A phenylalanine on a target helix is the landmark of this site, flanked by methionines and leucines, with lysine and arginine toward the edges. The target is annotated as a glutamine ABC transporter from Pasteurellaceae, and the sequence may be one domain of it. Nothing here is measured: all structures and binding effects are computational predictions.

Target: MNEQTYAMQLMKDCIPIFTVLADENRHLILKLLLDRGAMNVNQITEQLHLSRPAVSHHLKIMLQANAVSVEQIGKERFYRLAMKEEIEKIGKLVELMRQYCPSQSA

Starting minibinder: DRILILLRIASLMAKVALTAESDEDFEDALRDARREYEENRDELSDEAREEVEEAFSFGRSFLKAGLGPRYAAAAFNAAIFYAIR

Predicted structure:
């Protein structure tokens, strides 16, 4: 297998998650979910200076990019981080880049 | 906050990964990312600093290899996102 072609394919697969990183409000949502685990829209809205519709809009974008998943628990929908496959792809990509690109190691 | 600092650094390069048309677009964003990093590095651990420097190295290496500014920016961001883990 051509490792260079595989690395380029992994990079293309990671581009949607980079799109999630392009907005600072989504950074704040990501940070909340990292720190606190699953949260519903009201809980997220209480922690930010955004309207509830704006938070819901950002969560939709994150859901479409597979950065979060949503689960119905009782009458509420809870969002959690869901980037396991993306994190695994990024780890493989970094490992490959370390082989082909000399890095400044400690 | 470490995670927010790293996310902000990645966001400076994210648009280049999507839209860049020239090596100059990459170089401009890389300078902005370096400035953001240098302004905030005191809040990062030694390990995080090493991983950010690795991101700069990957971006430069990809550009020098002729892979283009979008792939150079993507390589940079992959390493930054890995540092967030």
């Amino acid at each position: 297998m051509n490792e260079q072609t595989y690395a380029m394919q992994l990079m293309k697969d990671c581009i949607p998650i980079f799109t999630v990183l392009a907005d600072e409000n989504r950074h704040l949502i990501l940070k909340l979910l990292l720190d606190r685990g699953a949260m519903n829209v009201n809980q997220i809205t209480e922690q930010l200076h955004l309207s509830r519709p704006a938070v819901s809009h950002h969560l939709k974008i994150m859901l479409q990019a597979n950065a979060v998943s949503v689960e119905q628990i009782g009458k509420e929908r809870f969002y959690r981080l869901a980037m396991k496959e993306e994190i695994e792809k990024i780890g493989k990509l970094v490992e490959l880049m370390r082989q082909y690109c000399p890095s400044q190691s400690a | 906050d470490r995670i927010l600092i790293l996310l902000r650094i990645a966001s400076l390069m994210a648009k280049v990964a999507l839209t860049a048309e020239s090596d100059e677009d990459f170089e401009d964003a890389l300078r902005d990312a370096r400035r953001e990093y240098e302004e905030n590095r005191d809040e990062l651990s030694d390990e995080a600093r090493e991983e950010v420097e690795e991101a700069f190295s990957f971006g430069r290496s990809f550009l020098k290899a002729g892979l283009g500014p979008r792939y150079a920016a993507a390589a940079f961001n992959a390493a930054i996102f890995y540092a967030i883990r």

The binder presents helices 1, 3 and 4 to the target. Substitutions are always in the binder, and the target's residues are marked as such.

## Mutant 1

The N77L/Y82W variant is predicted to bind far less tightly than the starting design. On helix 4, N77 lies against target F18, and Y82 against target I90, G91 and V94. The mutant cannot be placed reliably. Tryptophan may be too bulky here, but the two substitutions are not tested separately.

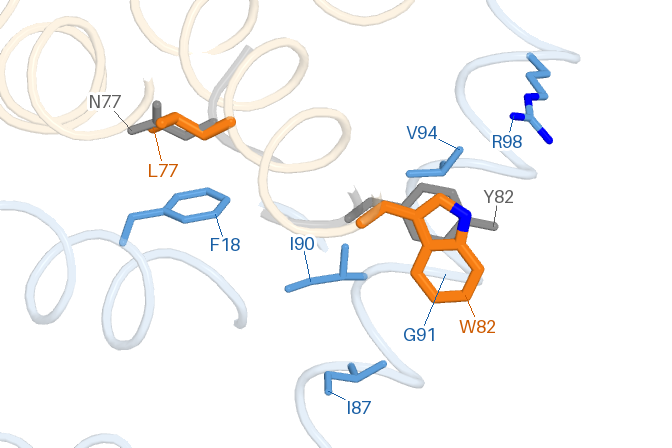
Y82W and N77L near target F18, I90 and V94, with old side chains gray, new ones orange and target residues blue. In every panel, a dashed line is a polar contact in that particular model; only those that persist from model to model count as bonds in the text.

## Mutant 2

For L7M/F81I/Y82E, predicted binding increases. On helix 1, M7 keeps target L21 and H27 and extends to L30. I81 holds target L21 and I90, trading M83 for F18, while E82 retains only V94. Elsewhere, A75 gains target M97, R85 gains target I87, and A74 leaves target M11. Removing two rings may let helix 4 seat better. All three substitutions carry forward.

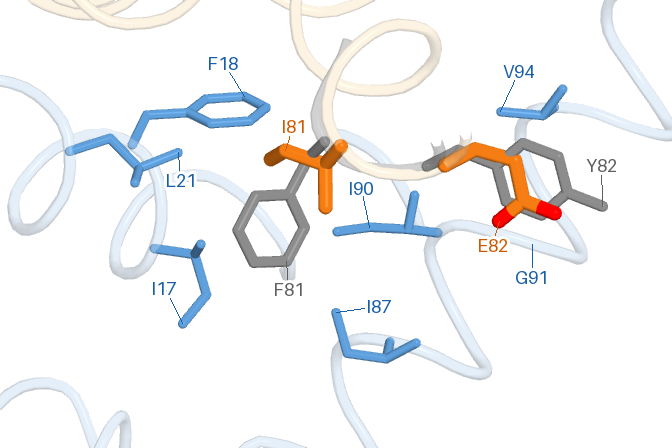
F81I and Y82E beside target F18, L21, I90 and V94.

## Mutant 3

The D1Q/F58M/A78W/I81Y variant is modelled to bind far worse than the best design so far, with no dependable pose. It alters the D1 salt bridge to target K31 and the F58 packing on target M97, R98 and C101. Crowding is plausible, since large rings replace A78, against target L93, and the neighbouring I81.

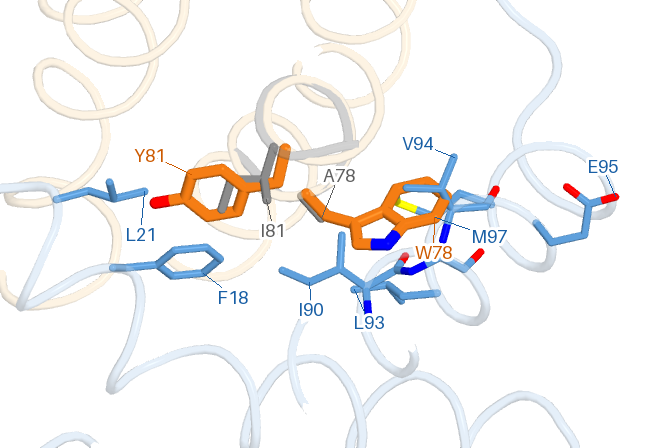
I81Y and A78W laid onto the earlier design's pose, near target F18, L21, I90 and L93.

## Mutant 4

The L18E/D46E variant is expected to bind about as tightly as the best design so far. L18 only grazes target I15 and T19, whereas E18 hydrogen-bonds to T19. Position 46 stays off the interface, and A74 loses target F18. An exposed hydrogen bond probably gains little over bonding to water. Neither substitution is kept.

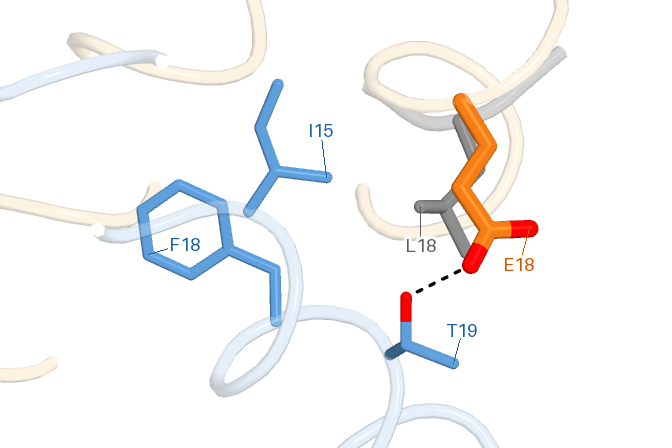
L18E beside target I15, F18 and T19.

## Mutant 5

For R8H/S11L/N77V, predicted binding falls sharply, and the complex becomes uncertain. Beforehand, R8 brushes target E24 and H27, S11 sits against target A22, and N77 meets target F18. Serine against alanine suggests a close approach that may leave no room for leucine.

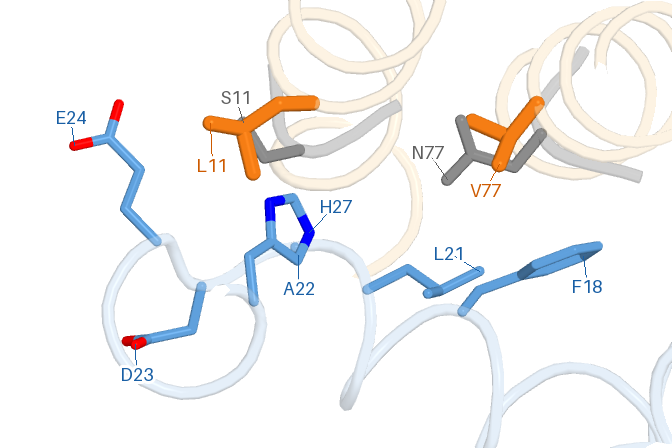
S11L and N77V near target F18, L21 and A22.

## Mutant 6

The E53D/R60H/Y71I variant is predicted to bind much worse and finds no convincing placement. Of these residues, only Y71 makes steady contact, with target M8 and M11. Isoleucine may lack the reach and flat face that suit those methionines, though the helix 3 substitutions could also matter.

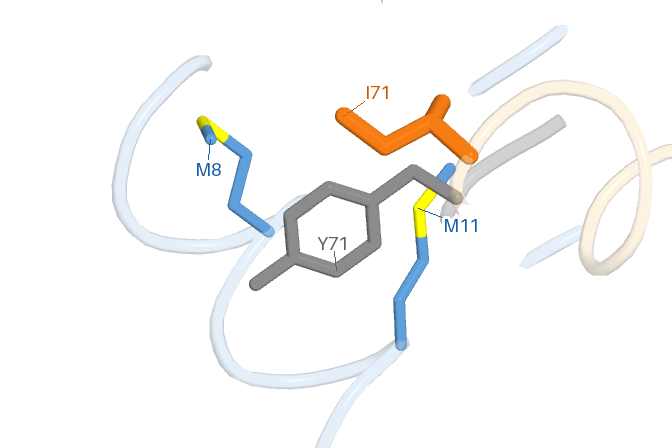
Y71I beside target M8 and M11.

## Mutant 7

The M7T/S11I/E54Q/Y71I variant is computed to bind far less tightly than the best design so far. Its pose is unresolved, and every substitution is suspect. Threonine shortens the reach toward target L30, isoleucine adds bulk against target A22, glutamine cannot form the salt bridge to target R98, and the Y71 ring is again removed.

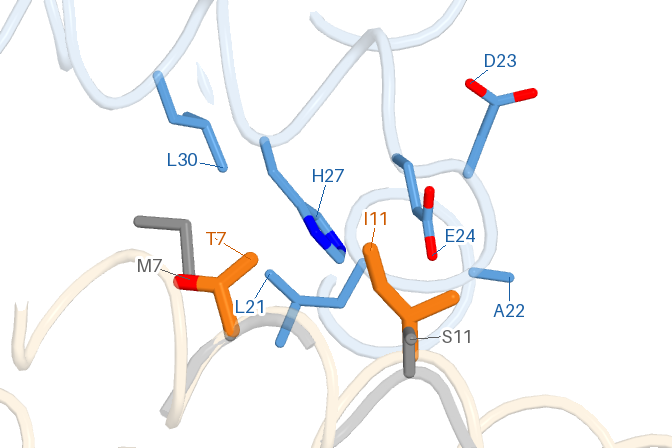
M7T and S11I laid onto the earlier design's pose, near target L21, A22, H27 and L30.

## Mutant 8

For M7Y/K15G, the prediction is a large loss of binding, with no trustworthy complex. Flexible M7 fits among target L21, H27 and L30, where a rigid ring may not. K15 hardly meets target A22, but glycine could destabilize helix 1.

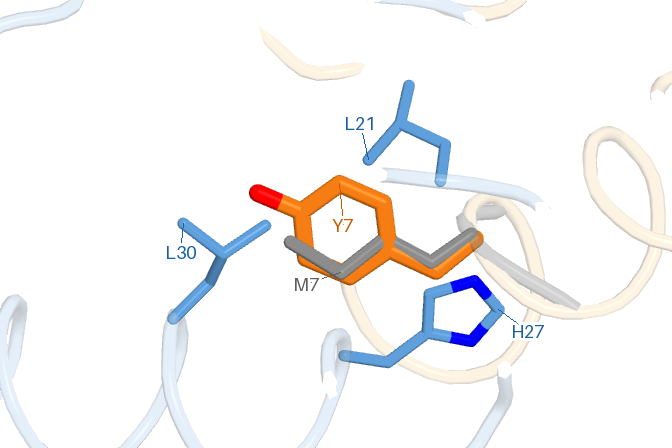
M7Y among target L21, H27 and L30.

## Mutant 9

The D1S/I84M variant is predicted to bind better. The D1 salt bridge to target K31 gives way to a glancing serine contact, and neither residue at 84 touches the target steadily. The contacts do not explain the gain, although the terminal salt bridge appears dispensable. Both substitutions carry forward.

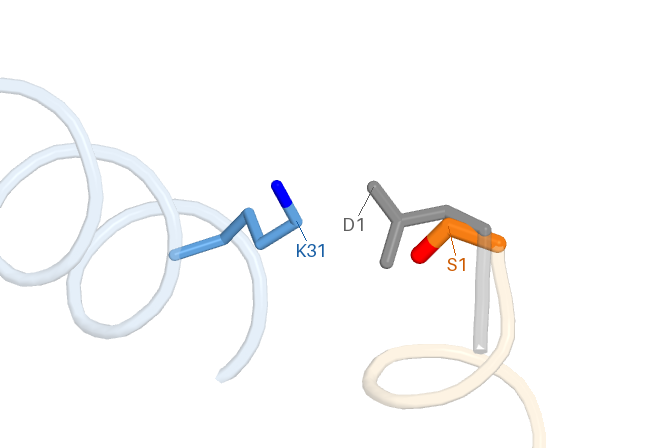
D1S beside target K31.

## Mutant 10

The I5V/I81F variant is expected to bind far less tightly than the best design so far and yields no reliable pose. I5 has no steady contact, while I81 nestles among target F18, L21 and I90. Phenylalanine does dock at 81 in the starting design, so any misfit probably depends on the surrounding substitutions.

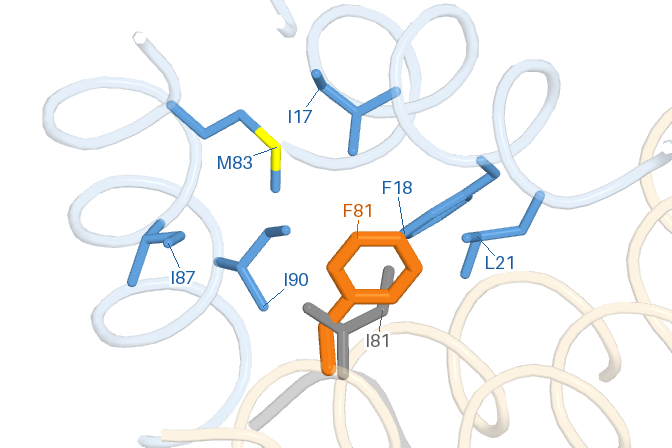
I81F among target F18, L21, M83 and I90.

## Mutant 11

For L4N/S11F/R60A/F62L, modelled binding drops steeply, leaving the placement uncertain. R60 is off the interface, but L4 rests on target K31, and F62 on target M11, M97 and C101. Both lose nonpolar surface. Position 11 is enlarged once more opposite target A22, again possibly crowding it.

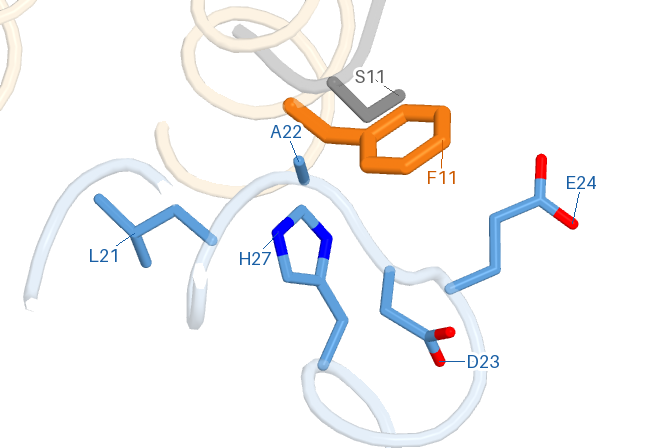
S11F near target L21, A22 and H27.

## Mutant 12

The K64S/A74S/N77L/A79F variant is predicted to bind better. A79 scarcely reaches target V94, whereas F79 covers V94, M97 and R98, plausibly filling vacant space. S74 adds target M11 to its F18 contact, and L77 gives target F18 a nonpolar partner. Position 64 stays clear of the target, and E54 stops packing on target R98. All four carry forward, with credit unassigned. Leucine is tolerated at 77 here, which points toward Y82W as the problem in mutant 1.

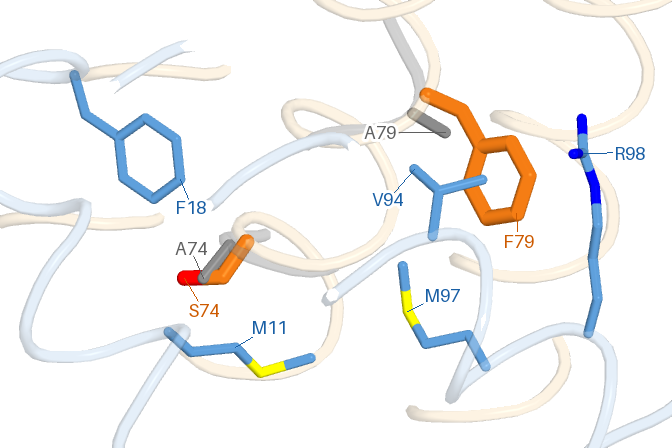
A74S and A79F near target M11, F18, V94, M97 and R98.

## Mutant 13

The R8L/A75D variant is computed to bind far less tightly than the best design so far, without a settled pose. A75 lies against target M97, where burying a carboxylate would likely be costly. R8L also removes a positive charge near target E24.

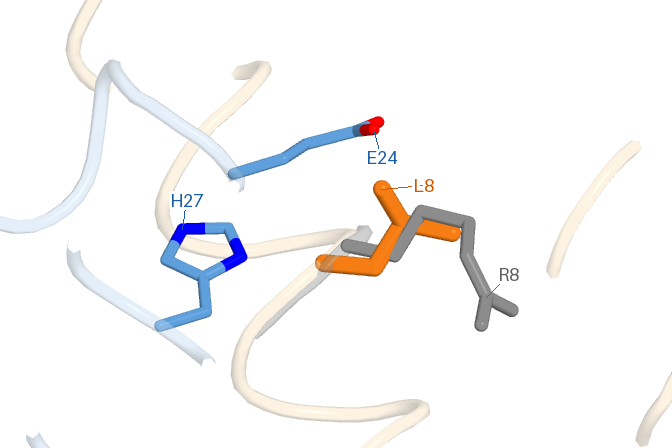
R8L laid onto the earlier design's pose, near target E24 and H27.

## Mutant 14

For L18E/E51L/F58Q, predicted binding is about unchanged. F58 spreads over target M97, R98 and C101 through S103. Q58 packs only on M97 but hydrogen-bonds to its backbone, perhaps compensating. L51 gives up the salt bridge to target R98, and E18 merely skims target T19. None is kept.

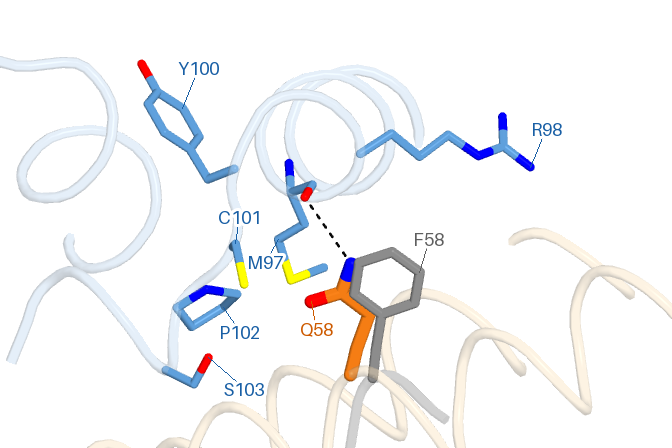
F58Q near target M97, R98, C101 and P102.

## Mutant 15

The M7L/E82K variant is predicted to bind far worse and cannot be docked with confidence. M7 lies on target H27 and L30, and E82 on target V94. Leucine at 7 docks in the starting design, so suspicion leans toward K82, which may be repelled by nearby target R98.

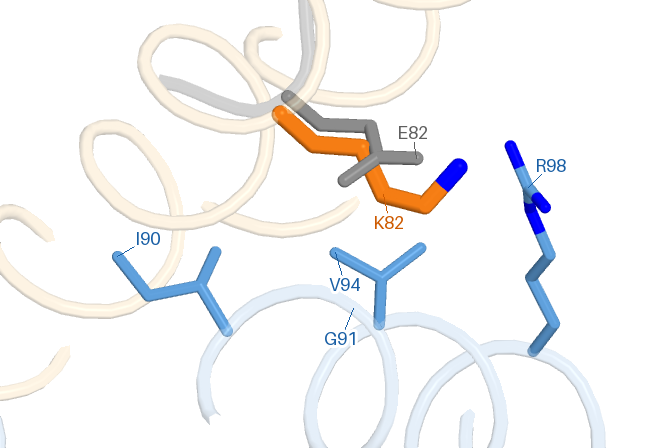
E82K near target I90, V94 and R98.

## Mutant 16

The M13L/L18E/F58Q variant is expected to bind far less tightly than the best design so far, with no credible pose. It differs from mutant 14 only in carrying L13 and retaining E51. M13 makes no steady target contact, so the contacts leave this unexplained. An effect on the binder's own packing is possible.

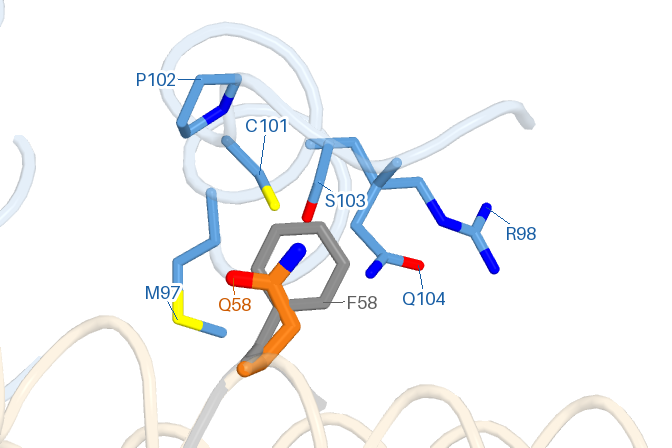
F58Q near target M97, R98, C101 and S103.

## Mutant 17

For A17L/A20G/F58Q, computed binding decreases greatly. L17 packs on target F18, which alanine only grazes, and loop position 20 remains out of contact. Q58, however, only brushes target M97, R98 and C101, and L4 loses target H27. Glutamine seems an unreliable replacement for the ring, lacking here the hydrogen bond it makes in mutant 14.

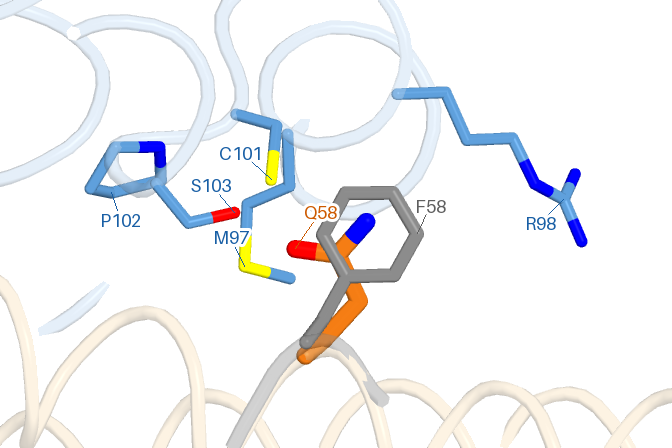
F58Q beside target M97, R98 and C101.

## Mutant 18

The L18Y/R85E variant is predicted to bind much worse. Y18 turns light contacts with target I15 and T19 into packing. At the C-terminus, R85 packs on target I87 and hydrogen-bonds to its backbone, while E85 does neither. S11 also leaves target A22. These losses probably outweigh the added packing.

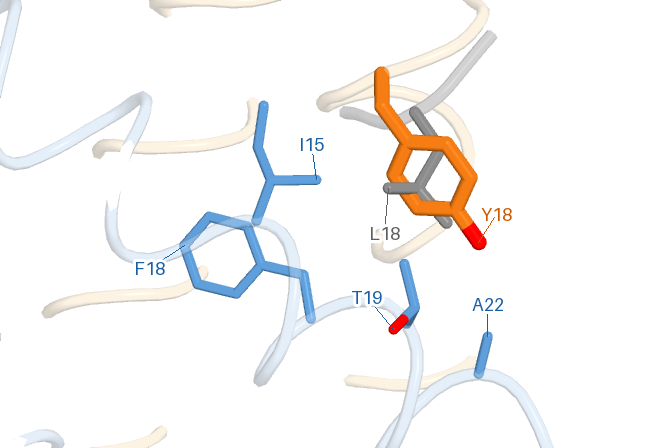
L18Y beside target I15, F18, T19 and A22.

## Mutant 19

The A10P/R85A variant is modelled to bind far less tightly than the best design so far. A85 loses the grip on target I87, and P10 loses alanine's faint contact with target L21. Proline probably distorts helix 1: A14 and K15 gain target L21 and A22, respectively, while L4, M7 and S11 lose target H27, L30 and A22.

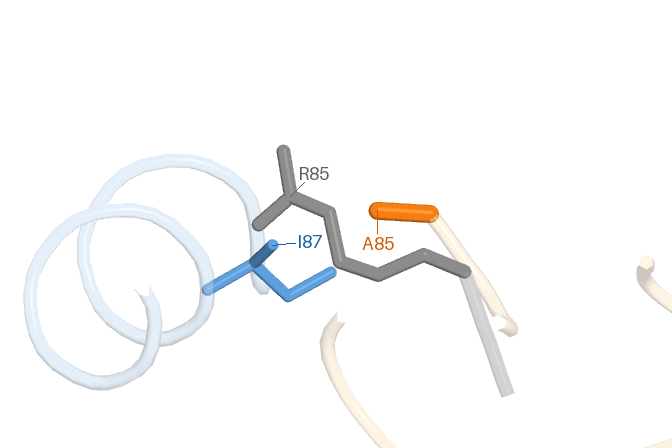
R85A beside target I87.

## What the target wants

The best design overall is mutant 12, which combines D1S, L7M, K64S, A74S, N77L, A79F, F81I, Y82E and I84M. It has a confidently modelled interface and is predicted to bind far better than the starting design.

Final sequence: SRILILMRIASLMAKVALTAESDEDFEDALRDARREYEENRDELSDEAREEVEEAFSFGRSFLSAGLGPRYAASAFLAFIIEAMR

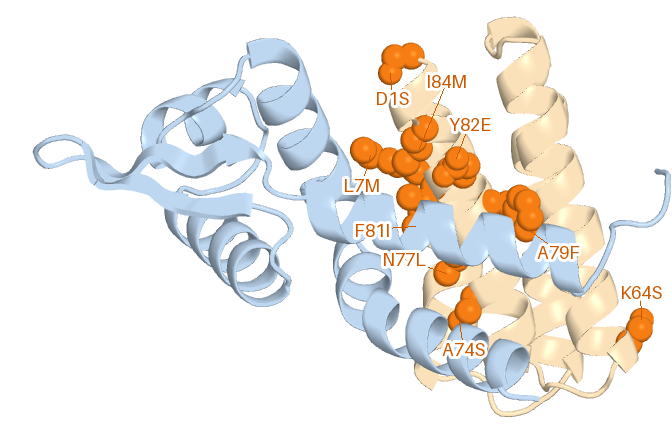
The final complex, with the target pale blue, the binder pale orange and side chains that differ from the start as orange spheres.

The predictions favor a largely nonpolar helix 4, with L77 and I81 around target F18, F79 across target V94, M97 and R98, and Y71 on target M8 and M11. They favor small residues at 74, 75 and 78, and glutamate at 82. On helix 3, F58 and F62 cover target M97 and C101, although glutamine can replace F58 in one context. On helix 1, L4 and flexible M7 meet target H27, and small S11 faces target A22. At the rim, E51 and E54 pair with target R98, and R85 holds the backbone of target I87.

The predictions disfavor mutants with bulk at 11 or 78, rings at 7 or 81, tryptophan or lysine at 82, aspartate at 75, glycine or proline within helix 1, or loss of Y71 or R85. Added contacts at 17 and 18 bring no predicted net gain. Every mutant combines substitutions, so these preferences for individual positions remain inferences.